# Reshaping a Nanobody Interface on a Phage gp10 Family Protein

The target is an HK97 gp10 family phage protein from Limosilactobacillus. The site poses a mixed chemical problem: greasy helical surface lies beside charged and polar side chains, with a strand edge and flexible loops nearby. A binder must bury oily groups without stranding charges. Every structure and binding outcome here is calculated, and none has been measured in a laboratory.

Target sequence: MSKNFVKLEGITELSNGLKDRTHMSDVKAIVKQNGAELQSKAQDNMDQAYTKGYSTGATKRSTSVRIADRGLTAIVGPHTKYFSYLEYGTRFMDAKPTLGPALTYQALRFVDQLNRLFM

The binder is a nanobody, numbered sequentially along the chain shown, not by an antibody scheme.

Starting nanobody sequence: QVQLVESGGGLVQAGGSLRLSCAASGFTDGYYYTHWYRQAPGKEREWVAAIDSSGDDTHYADSVKGRFTISRDNAKNTVYLQMNSLKPEDTAVYYCNVLYLTGDGRIRQYWGQGTQVTVSS

Here is the predicted structure of the unmutated complex.
């Protein structure tokens, strides 16, 4: 996977009767909602972290969410080639992480919602 | 690398008590829930109780509320299910399960091998 994208992967390894049509529909809804929220959080972080407006617009506008694996995976990230330099820094520029922290934040909400579904 | 090992099952008379343990290895950090499930012969697996990795958030199926208590010891990375006032209908293989969040945003599911609980009348 490109360093420009992160994934929220729903439960593809469900076994022993946890996987049924009703719960699978709910899992897909949770994936879709959390993908959209992750996109928004990443874009908000970009607004806060990228202090020079001429670069924030392109990366923010390019940030997309794509649903994969029959609805069980959300893939989120920007499409600019220079995003990795912004996120991880270079020898000459300090890192300005946006997508990584958004993933950390959103993944907690994602795991909480998934766990509660099966209670 | 991740392993869950249940222990503490056995034969007990109705009204008795048992404490099950689920010892985890291969992960210690992060936010996750440990669940107990049980499965009697010829029946679908049934969710029993859950506790989050902090130990502060606990949940119980209606059929066990007031009789079972889930807890954890983070120093030992072990989750316990204290089962009191046991009934013949509690007879089952008990499994622990973890939905673990990896650092890359993936949810991974792990199961133990199970421990047999038999409650005689």
């Amino acid at each position: 996977m490109s360093k420009n994208f992160v994934k929220l992967e729903g439960i593809t390894e469900l076994s022993n009767g946890l996987k049924d049509r009703t719960h699978m529909s709910d899992v897909k809804a949770i994936v879709k909602q959390n993908g959209a929220e992750l996109q928004s959080k990443a874009q908000d972080n970009m607004d806060q972290a990228y202090t020079k407006g001429y670069s924030t617009g392109a990366t923010k506008r390019s940030t997309s969410v794509r649903i994969a694996d029959r609805g069980l995976t959300a893939i989120v990230g920007p499409h600019t080639k220079y995003f990795s330099y912004l996120e991880y820094g270079t020898r000459f520029m300090d890192a300005k992480p946006t997508l990584g922290p958004a993933l950390t934040y959103q993944a907690l909400r994602f795991v909480d919602q998934l766990n509660r579904l099966f209670m | 690398q991740v392993q869950l090992v249940e222990s503490g099952g056995g034969l007990v008379q109705a009204g008795g008590s048992l404490r099950l343990s689920c010892a985890a290895s291969g992960f210690t950090d992060g936010y996750y829930y440990t669940h107990w499930y049980r499965q009697a012969p010829g029946k679908e697996r049934e969710w029993v109780a859950a506790i989050d990795s902090s130990g502060d958030d606990t949940h119980y199926a209606d059929s066990v509320k007031g009789r079972f208590t889930i807890s954890r010891d983070n120093a030992k990375n072990t989750v316990y299910l204290q089962m009191n006032s046991l009934k013949p209908e509690d007879t089952a293989v008990y499994y622990c399960n973890v939905l673990y969040l990896t650092g890359d945003g993936r949810i991974r599911q792990y199961w133990g091998q199970g421990t047999q609980v038999t409650v005689s009348s």

At the start, the binder's CDR1 residues Y31, Y33 and H35 meet the target's last helix around D112 and N115. In CDR2, D57 forms a salt bridge with the target's R116. In CDR3, L99, L101 and I107 cover greasy target residues, while R106 pairs with the target's E9. Each variant below is compared with the best design so far.

## 1. I107F

This substitution puts an aromatic ring in CDR3, where I107 packs against the target's F110 and V111. The variant is predicted to bind about as well as the starting design, which stays in place. F107 adds contact with the target's L114 and a backbone-to-backbone hydrogen bond with E9, but the binder's Y31 loses its hydrogen bond to D112. These changes may offset each other.

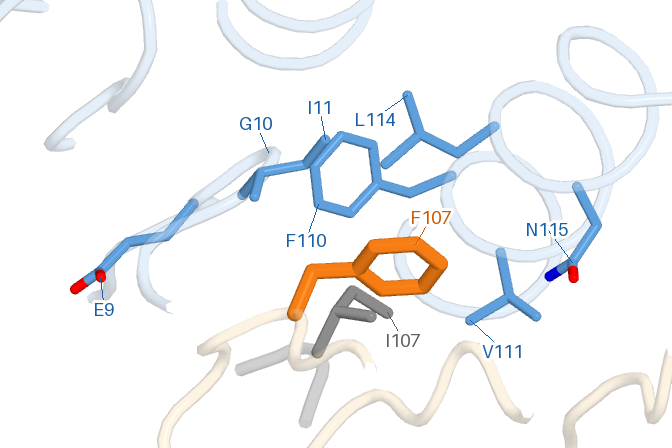
I107F, with the old side chain in gray, the new one in orange and target residues, including E9, F110, V111 and L114, in blue. Here and below, any dashes link polar atoms that lie close in one sampled model; the text follows the consensus of the predictions, so the two can differ.

## 2. H35K, D104R and I107V

One substitution falls in CDR1 and two in CDR3. Together they are predicted to bind better, and all three are carried forward. K35 keeps a hydrogen bond to the target's N115 but gives up packing on M119. V107 reaches F110, V111 and L114 and gains a backbone-to-backbone hydrogen bond with E9. R104, like D104 before it, only grazes K7 and L103. Valine's compact, greasy side chain plausibly suits its pocket, but the three effects cannot be separated.

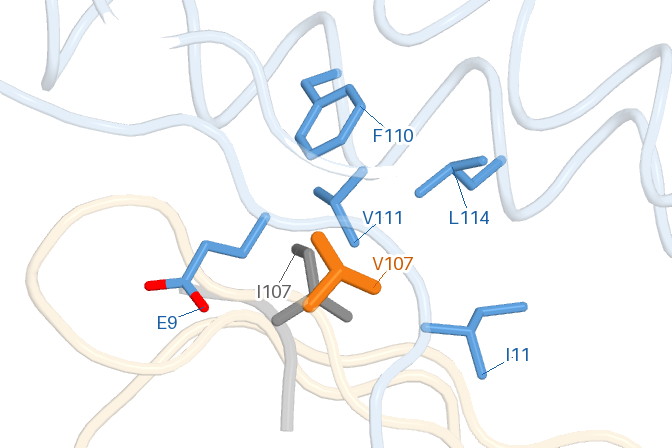
I107V beside the target's E9, I11, F110, V111 and L114.

## 3. Y31T and L99S

Both substitutions replace large side chains with small polar ones, at Y31 in CDR1 and L99 in CDR3. The predicted effect is strongly negative, and neither is kept. Before the change, Y31 packs on the target's L108 and V111, and L99 on V111, L114 and N115. The variant's pose is too uncertain to read new contacts. Loss of greasy bulk is a likely reason, though the pair does not show which position matters more.

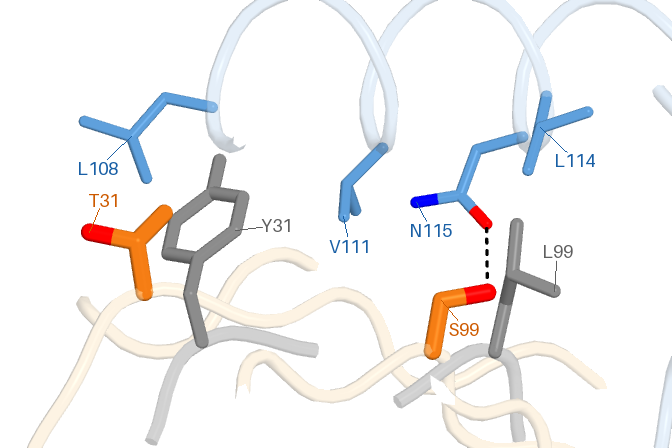
L99S and Y31T near the target's L108, V111, L114 and N115.

## 4. Y110R

This lone substitution replaces a CDR3 tyrosine at the interface edge with a positively charged arginine. The variant is predicted to bind better and becomes the best design so far. Y110 only brushes the target's S15, and R110 makes no lasting contact at all. Elsewhere, Y31 regains its hydrogen bond to D112 and Y33 packs on M119, while L99 loses V111 and L101 loses L108. The gain belongs to Y110R, but the contacts do not clearly explain it.

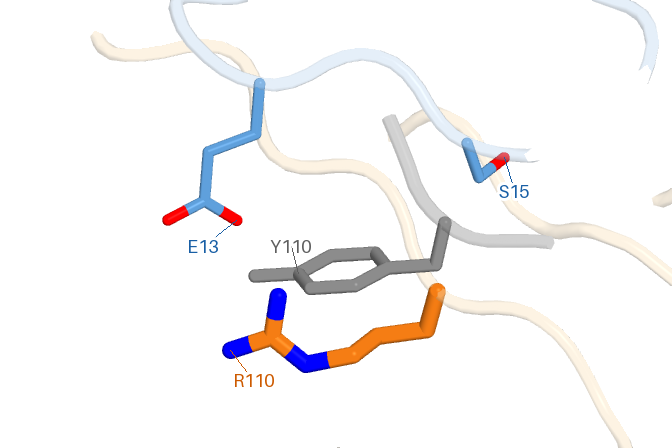
Y110R near the target's E13 and S15.

## 5. D29S, K35H and R104D

This variant changes D29 in CDR1 and returns positions 35 and 104 to their starting residues. It is predicted to bind worse, so K35 and R104 remain. The K35 side chain hydrogen-bonds to both the backbone and side chain of the target's N115; H35 keeps only the side-chain bond. Both pack on M119. Residue 29 touches nothing steadily, and residue 104 barely meets K7 either way. The lost hydrogen bond may contribute, but the three substitutions are not isolated.

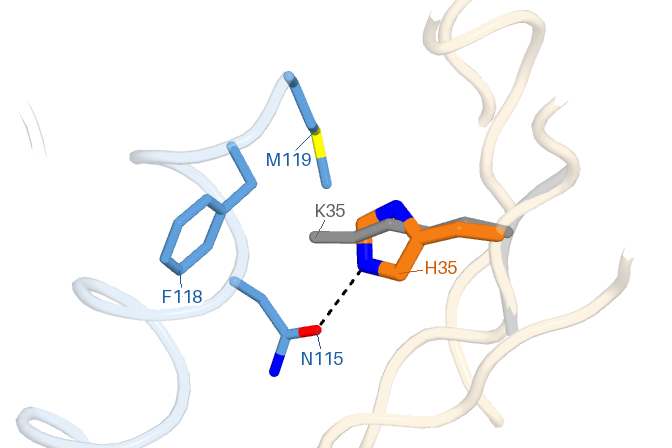
K35H beside the target's N115, F118 and M119.

## 6. Y33N, G105D and R106Y

Here a CDR1 tyrosine becomes a small amide, and two neighbors in CDR3 change character. The variant is predicted to bind far worse and is set aside. In the best design so far, Y33 packs on the target's N115 and M119, G105 shares a backbone-to-backbone hydrogen bond with E9, and R106 packs on E9. No reliable pose replaces these contacts. Adding a negative charge and removing a positive one near the acidic E9 probably hurts, though Y33N may share the blame.

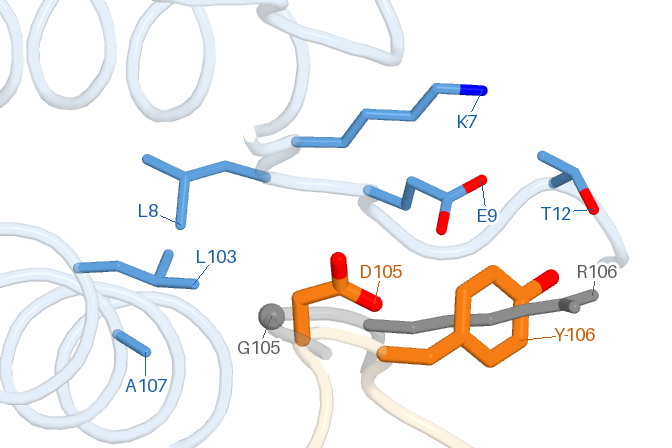
G105D and R106Y, laid onto the earlier design's pose, near the target's K7, E9 and L103.

## 7. Y32E and L99M

Y32 in CDR1 becomes acidic, while L99 in CDR3 becomes a longer, flexible methionine. The predicted effect is positive, and both substitutions are carried forward. Residue 32 has no steady target contact before or after. M99 keeps L99's packing on the target's I11, L114 and N115, and its backbone hydrogen bond to N115, while adding F118. V107 also gains I11. Methionine's extra reach may help, but Y32E could contribute too.

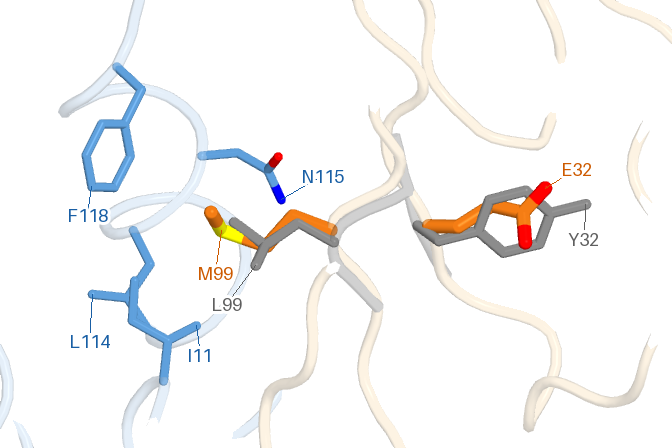
L99M and Y32E, with the target's I11, L114, N115 and F118.

## 8. V107N

This single substitution places a polar amide where V107 packs in CDR3. The variant is predicted to bind far worse, so V107 stays. Valine sits among the target's I11, F110, V111 and L114, and its backbone hydrogen-bonds with that of E9. With asparagine, no dependable pose emerges. A polar side chain is probably a poor match for so greasy a pocket.

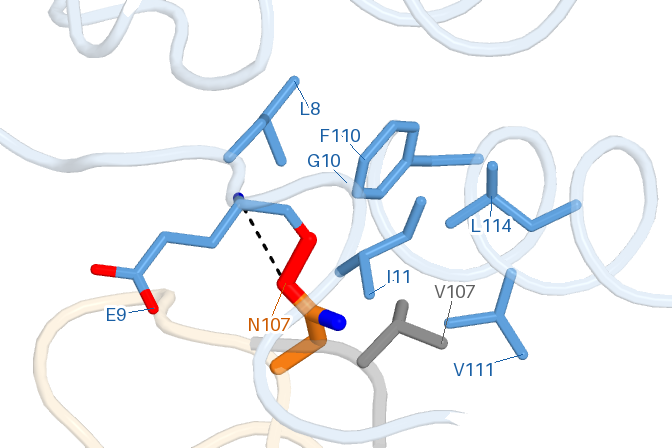
V107N among the target's E9, I11, F110, V111 and L114.

## 9. Y33F and G105T

Y33F removes only a hydroxyl in CDR1, while G105T gives a CDR3 glycine a side chain. Together they are predicted to bind far worse, and neither is kept. F33 still packs on the target's N115 and M119. T105 retains the backbone bond with E9 and even adds K7 and L103, though W111 in the framework loses S15. These contacts do not explain so large a drop.

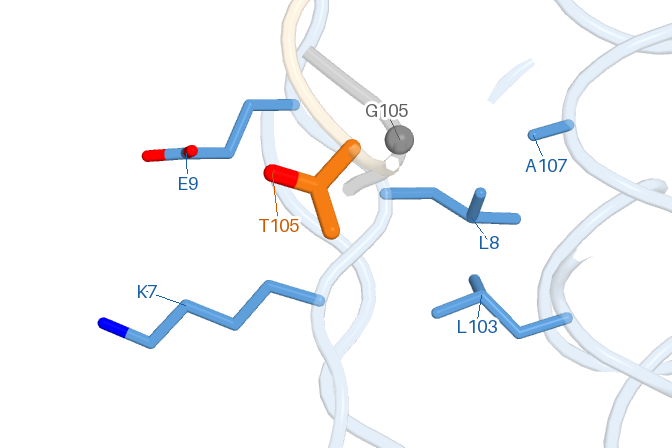
G105T beside the target's K7, E9 and L103.

## 10. L101E

This substitution swaps a greasy CDR3 leucine for a negatively charged glutamate. Alone, it is predicted to bind worse, and L101 is retained. Both residues pack on the target's A107 and V111, but K35 loses its contact with M119. Placing a charge against greasy residues is the likely cost, even though the direct contacts look the same.

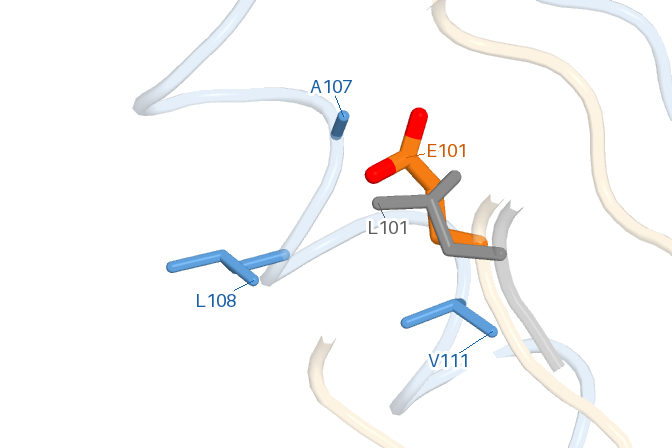
L101E against the target's A107, L108 and V111.

## 11. Y33S

Y33 in CDR1 becomes a small serine, with nothing else altered. The predicted effect is negative, so the tyrosine stays. S33 makes a hydrogen bond to the target's N115 but loses the packing on N115 and M119. K35 also leaves M119, and M99 loses its backbone hydrogen bond to N115. Serine is probably too small to replace the aromatic surface.

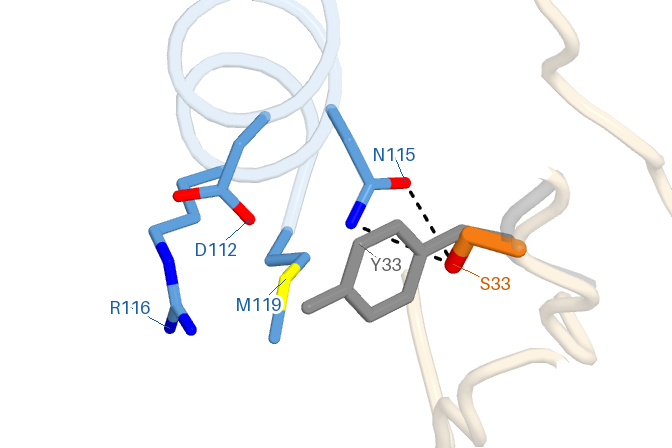
Y33S near the target's D112, N115, R116 and M119.

## 12. K35L and D57E

K35L makes a CDR1 position greasy, while D57E lengthens an acidic side chain in CDR2. The pair is predicted to bind far worse and is not adopted. Before the change, K35 hydrogen-bonds to N115 and packs on M119, while D57 forms a salt bridge with the target's R116. The new pose is not trustworthy. Leucine cannot supply lysine's hydrogen bonds, a plausible cause, but D57E is not ruled out.

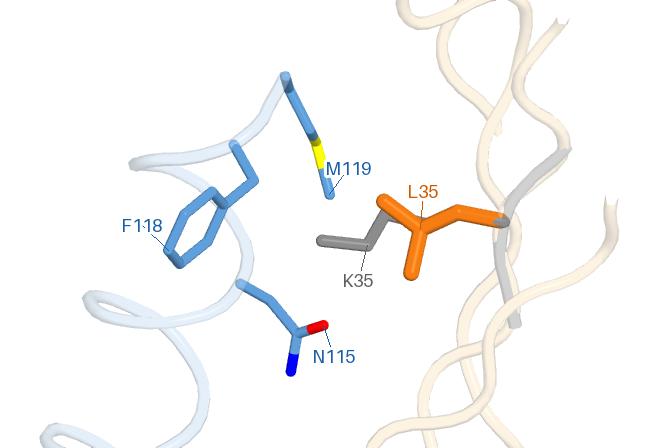
K35L, laid onto the earlier design's pose, near the target's N115, F118 and M119.

## 13. Y33K and Y100D

Two tyrosines, one in CDR1 and one in CDR3, become charged residues. This variant is predicted to bind far worse, and both tyrosines remain. K33 still packs on the target's N115 but loses M119 and sits near R116, which is also positive. Y100 only skims V111; D100 has no steady contact. K35, M99 and V107 each lose a contact too. Like-charge repulsion at position 33 may be part of the problem.

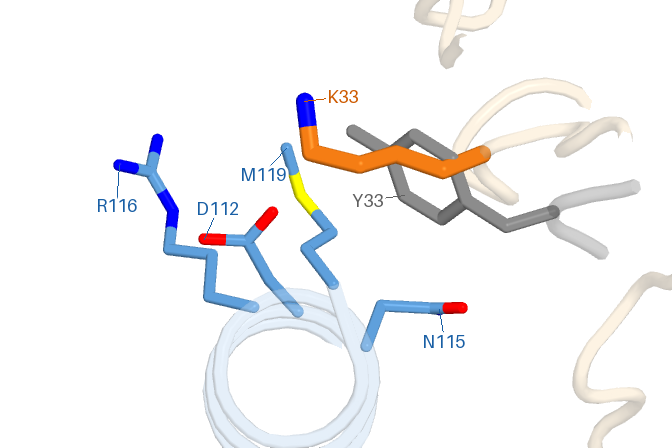
Y33K near the target's D112, N115, R116 and M119.

## 14. Y33L, M99H and R108M

Y33L keeps a greasy side chain in CDR1 without its ring, while M99H and R108M alter CDR3. The trio is predicted to bind far worse and is rejected. M99 had packed on the target's I11, L114, N115 and F118, Y33 on N115 and M119, and R108 had only grazed I11. No pose is settled enough to show what replaces them. Histidine's greater polarity may suit the greasy patch poorly, but the combination hides each share.

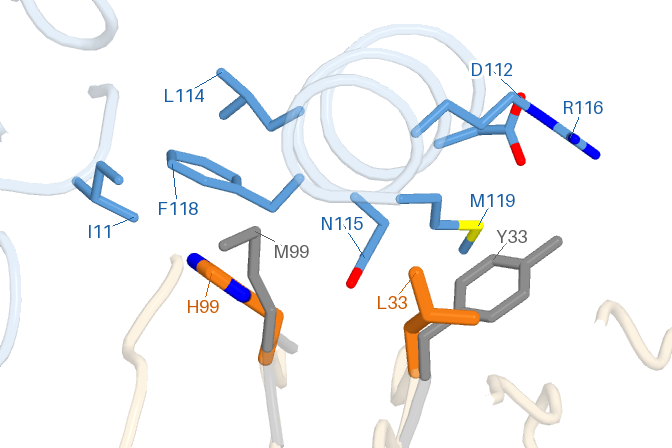
M99H and Y33L, laid onto the earlier design's pose, near the target's I11, L114, N115, F118 and M119.

## 15. L101M and R106G

In CDR3, one substitution exchanges greasy side chains and the other strips R106 down to glycine. The predicted effect is strongly negative, so both originals stay. M101 keeps A107 and V111 and adds the target's L108. G106, however, loses R106's packing and salt bridge with E9. K35 and M99 also lose contacts. The missing charge pair is the likelier cause, though L101M is not cleared.

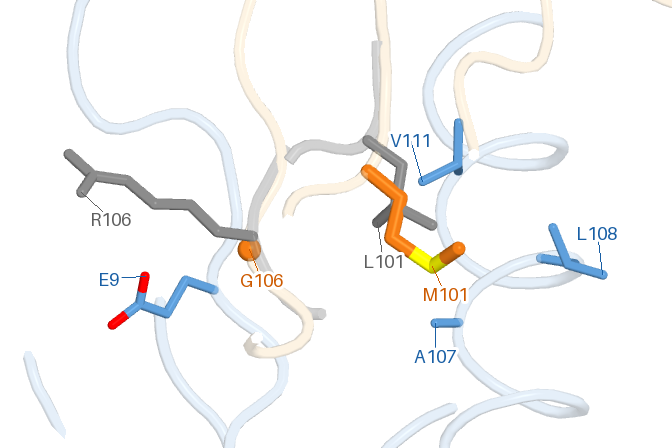
L101M and R106G near the target's E9, A107, L108 and V111.

## 16. Y100R and R104L

These CDR3 substitutions add a positive charge at one position and remove one at another. The variant is predicted to bind worse and goes no further. R100 loses Y100's slight touch on V111, and L104 only grazes the target's L103, where R104 had packed. Y33 and K35 both leave M119, and M99 loses its backbone bond to N115. This wider loss of contact fits the outcome, but neither substitution can be singled out.

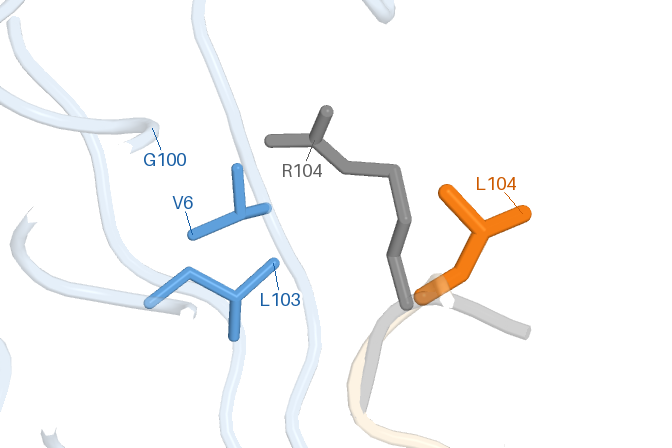
R104L near the target's V6, G100 and L103.

## 17. R104W and G105L

Two bulky greasy side chains enter neighboring CDR3 positions. They are predicted to bind far worse and are not carried forward. W104 packs on the target's L108 instead of L103, while L105 keeps the backbone bond with E9 and adds L103. M99 loses its backbone hydrogen bond to N115. Extra greasy contact clearly does not rescue the prediction; crowding is possible, but the contacts do not prove it.

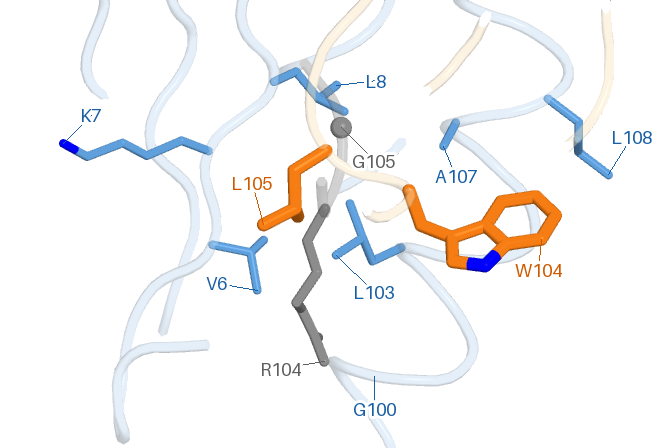
G105L and R104W near the target's E9, L103 and L108.

## The best design overall

The best design is the one reached with Y32E and L99M. It also carries H35K, D104R, I107V and Y110R, and is predicted to bind far better than the starting nanobody.

Final nanobody sequence: QVQLVESGGGLVQAGGSLRLSCAASGFTDGYEYTKWYRQAPGKEREWVAAIDSSGDDTHYADSVKGRFTISRDNAKNTVYLQMNSLKPEDTAVYYCNVMYLTGRGRVRQRWGQGTQVTVSS

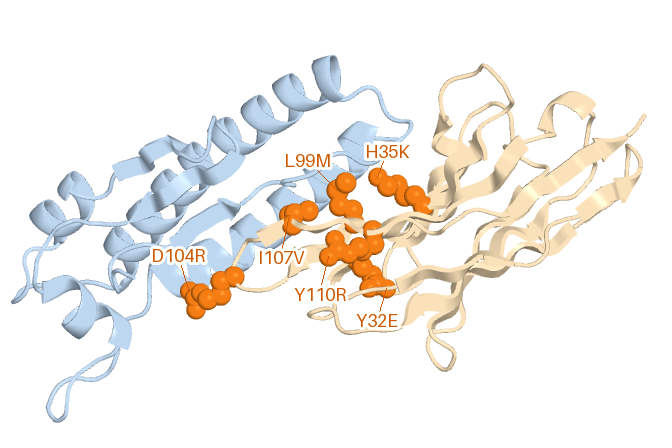
The whole final complex, with the target in pale blue, the binder in pale orange and side chains that differ from the start as orange spheres.

## What this target wants from a binder

The predictions favor a greasy CDR3 core facing the target's helices. Position 107 wants a nonpolar side chain: valine serves well, phenylalanine roughly matched isoleucine, and asparagine alone was very costly. Position 101 favors leucine over glutamate. At 99, methionine appears in the best design, while serine and histidine appear only in much poorer combinations.

Around N115 and M119, tyrosine at 33 is the safest choice. Serine alone was worse, and asparagine, phenylalanine, lysine and leucine all belonged to far worse combinations. Lysine at 35 looks useful for its hydrogen bonds to N115, though it was never tested alone.

Near E9, the predictions favor glycine at 105 and positively charged arginine at 106, but every change there came with others. The same doubt applies to keeping D57 opposite R116, and to arginine at 104. Arginine at 110 has firmer support, since it was tested alone, yet its benefit remains unexplained.

What to avoid is polarity or charge in the greasy pocket, loss of bulk at 33, and like charges facing each other. Added contacts are no guarantee: several variants gained some and were still predicted to bind worse.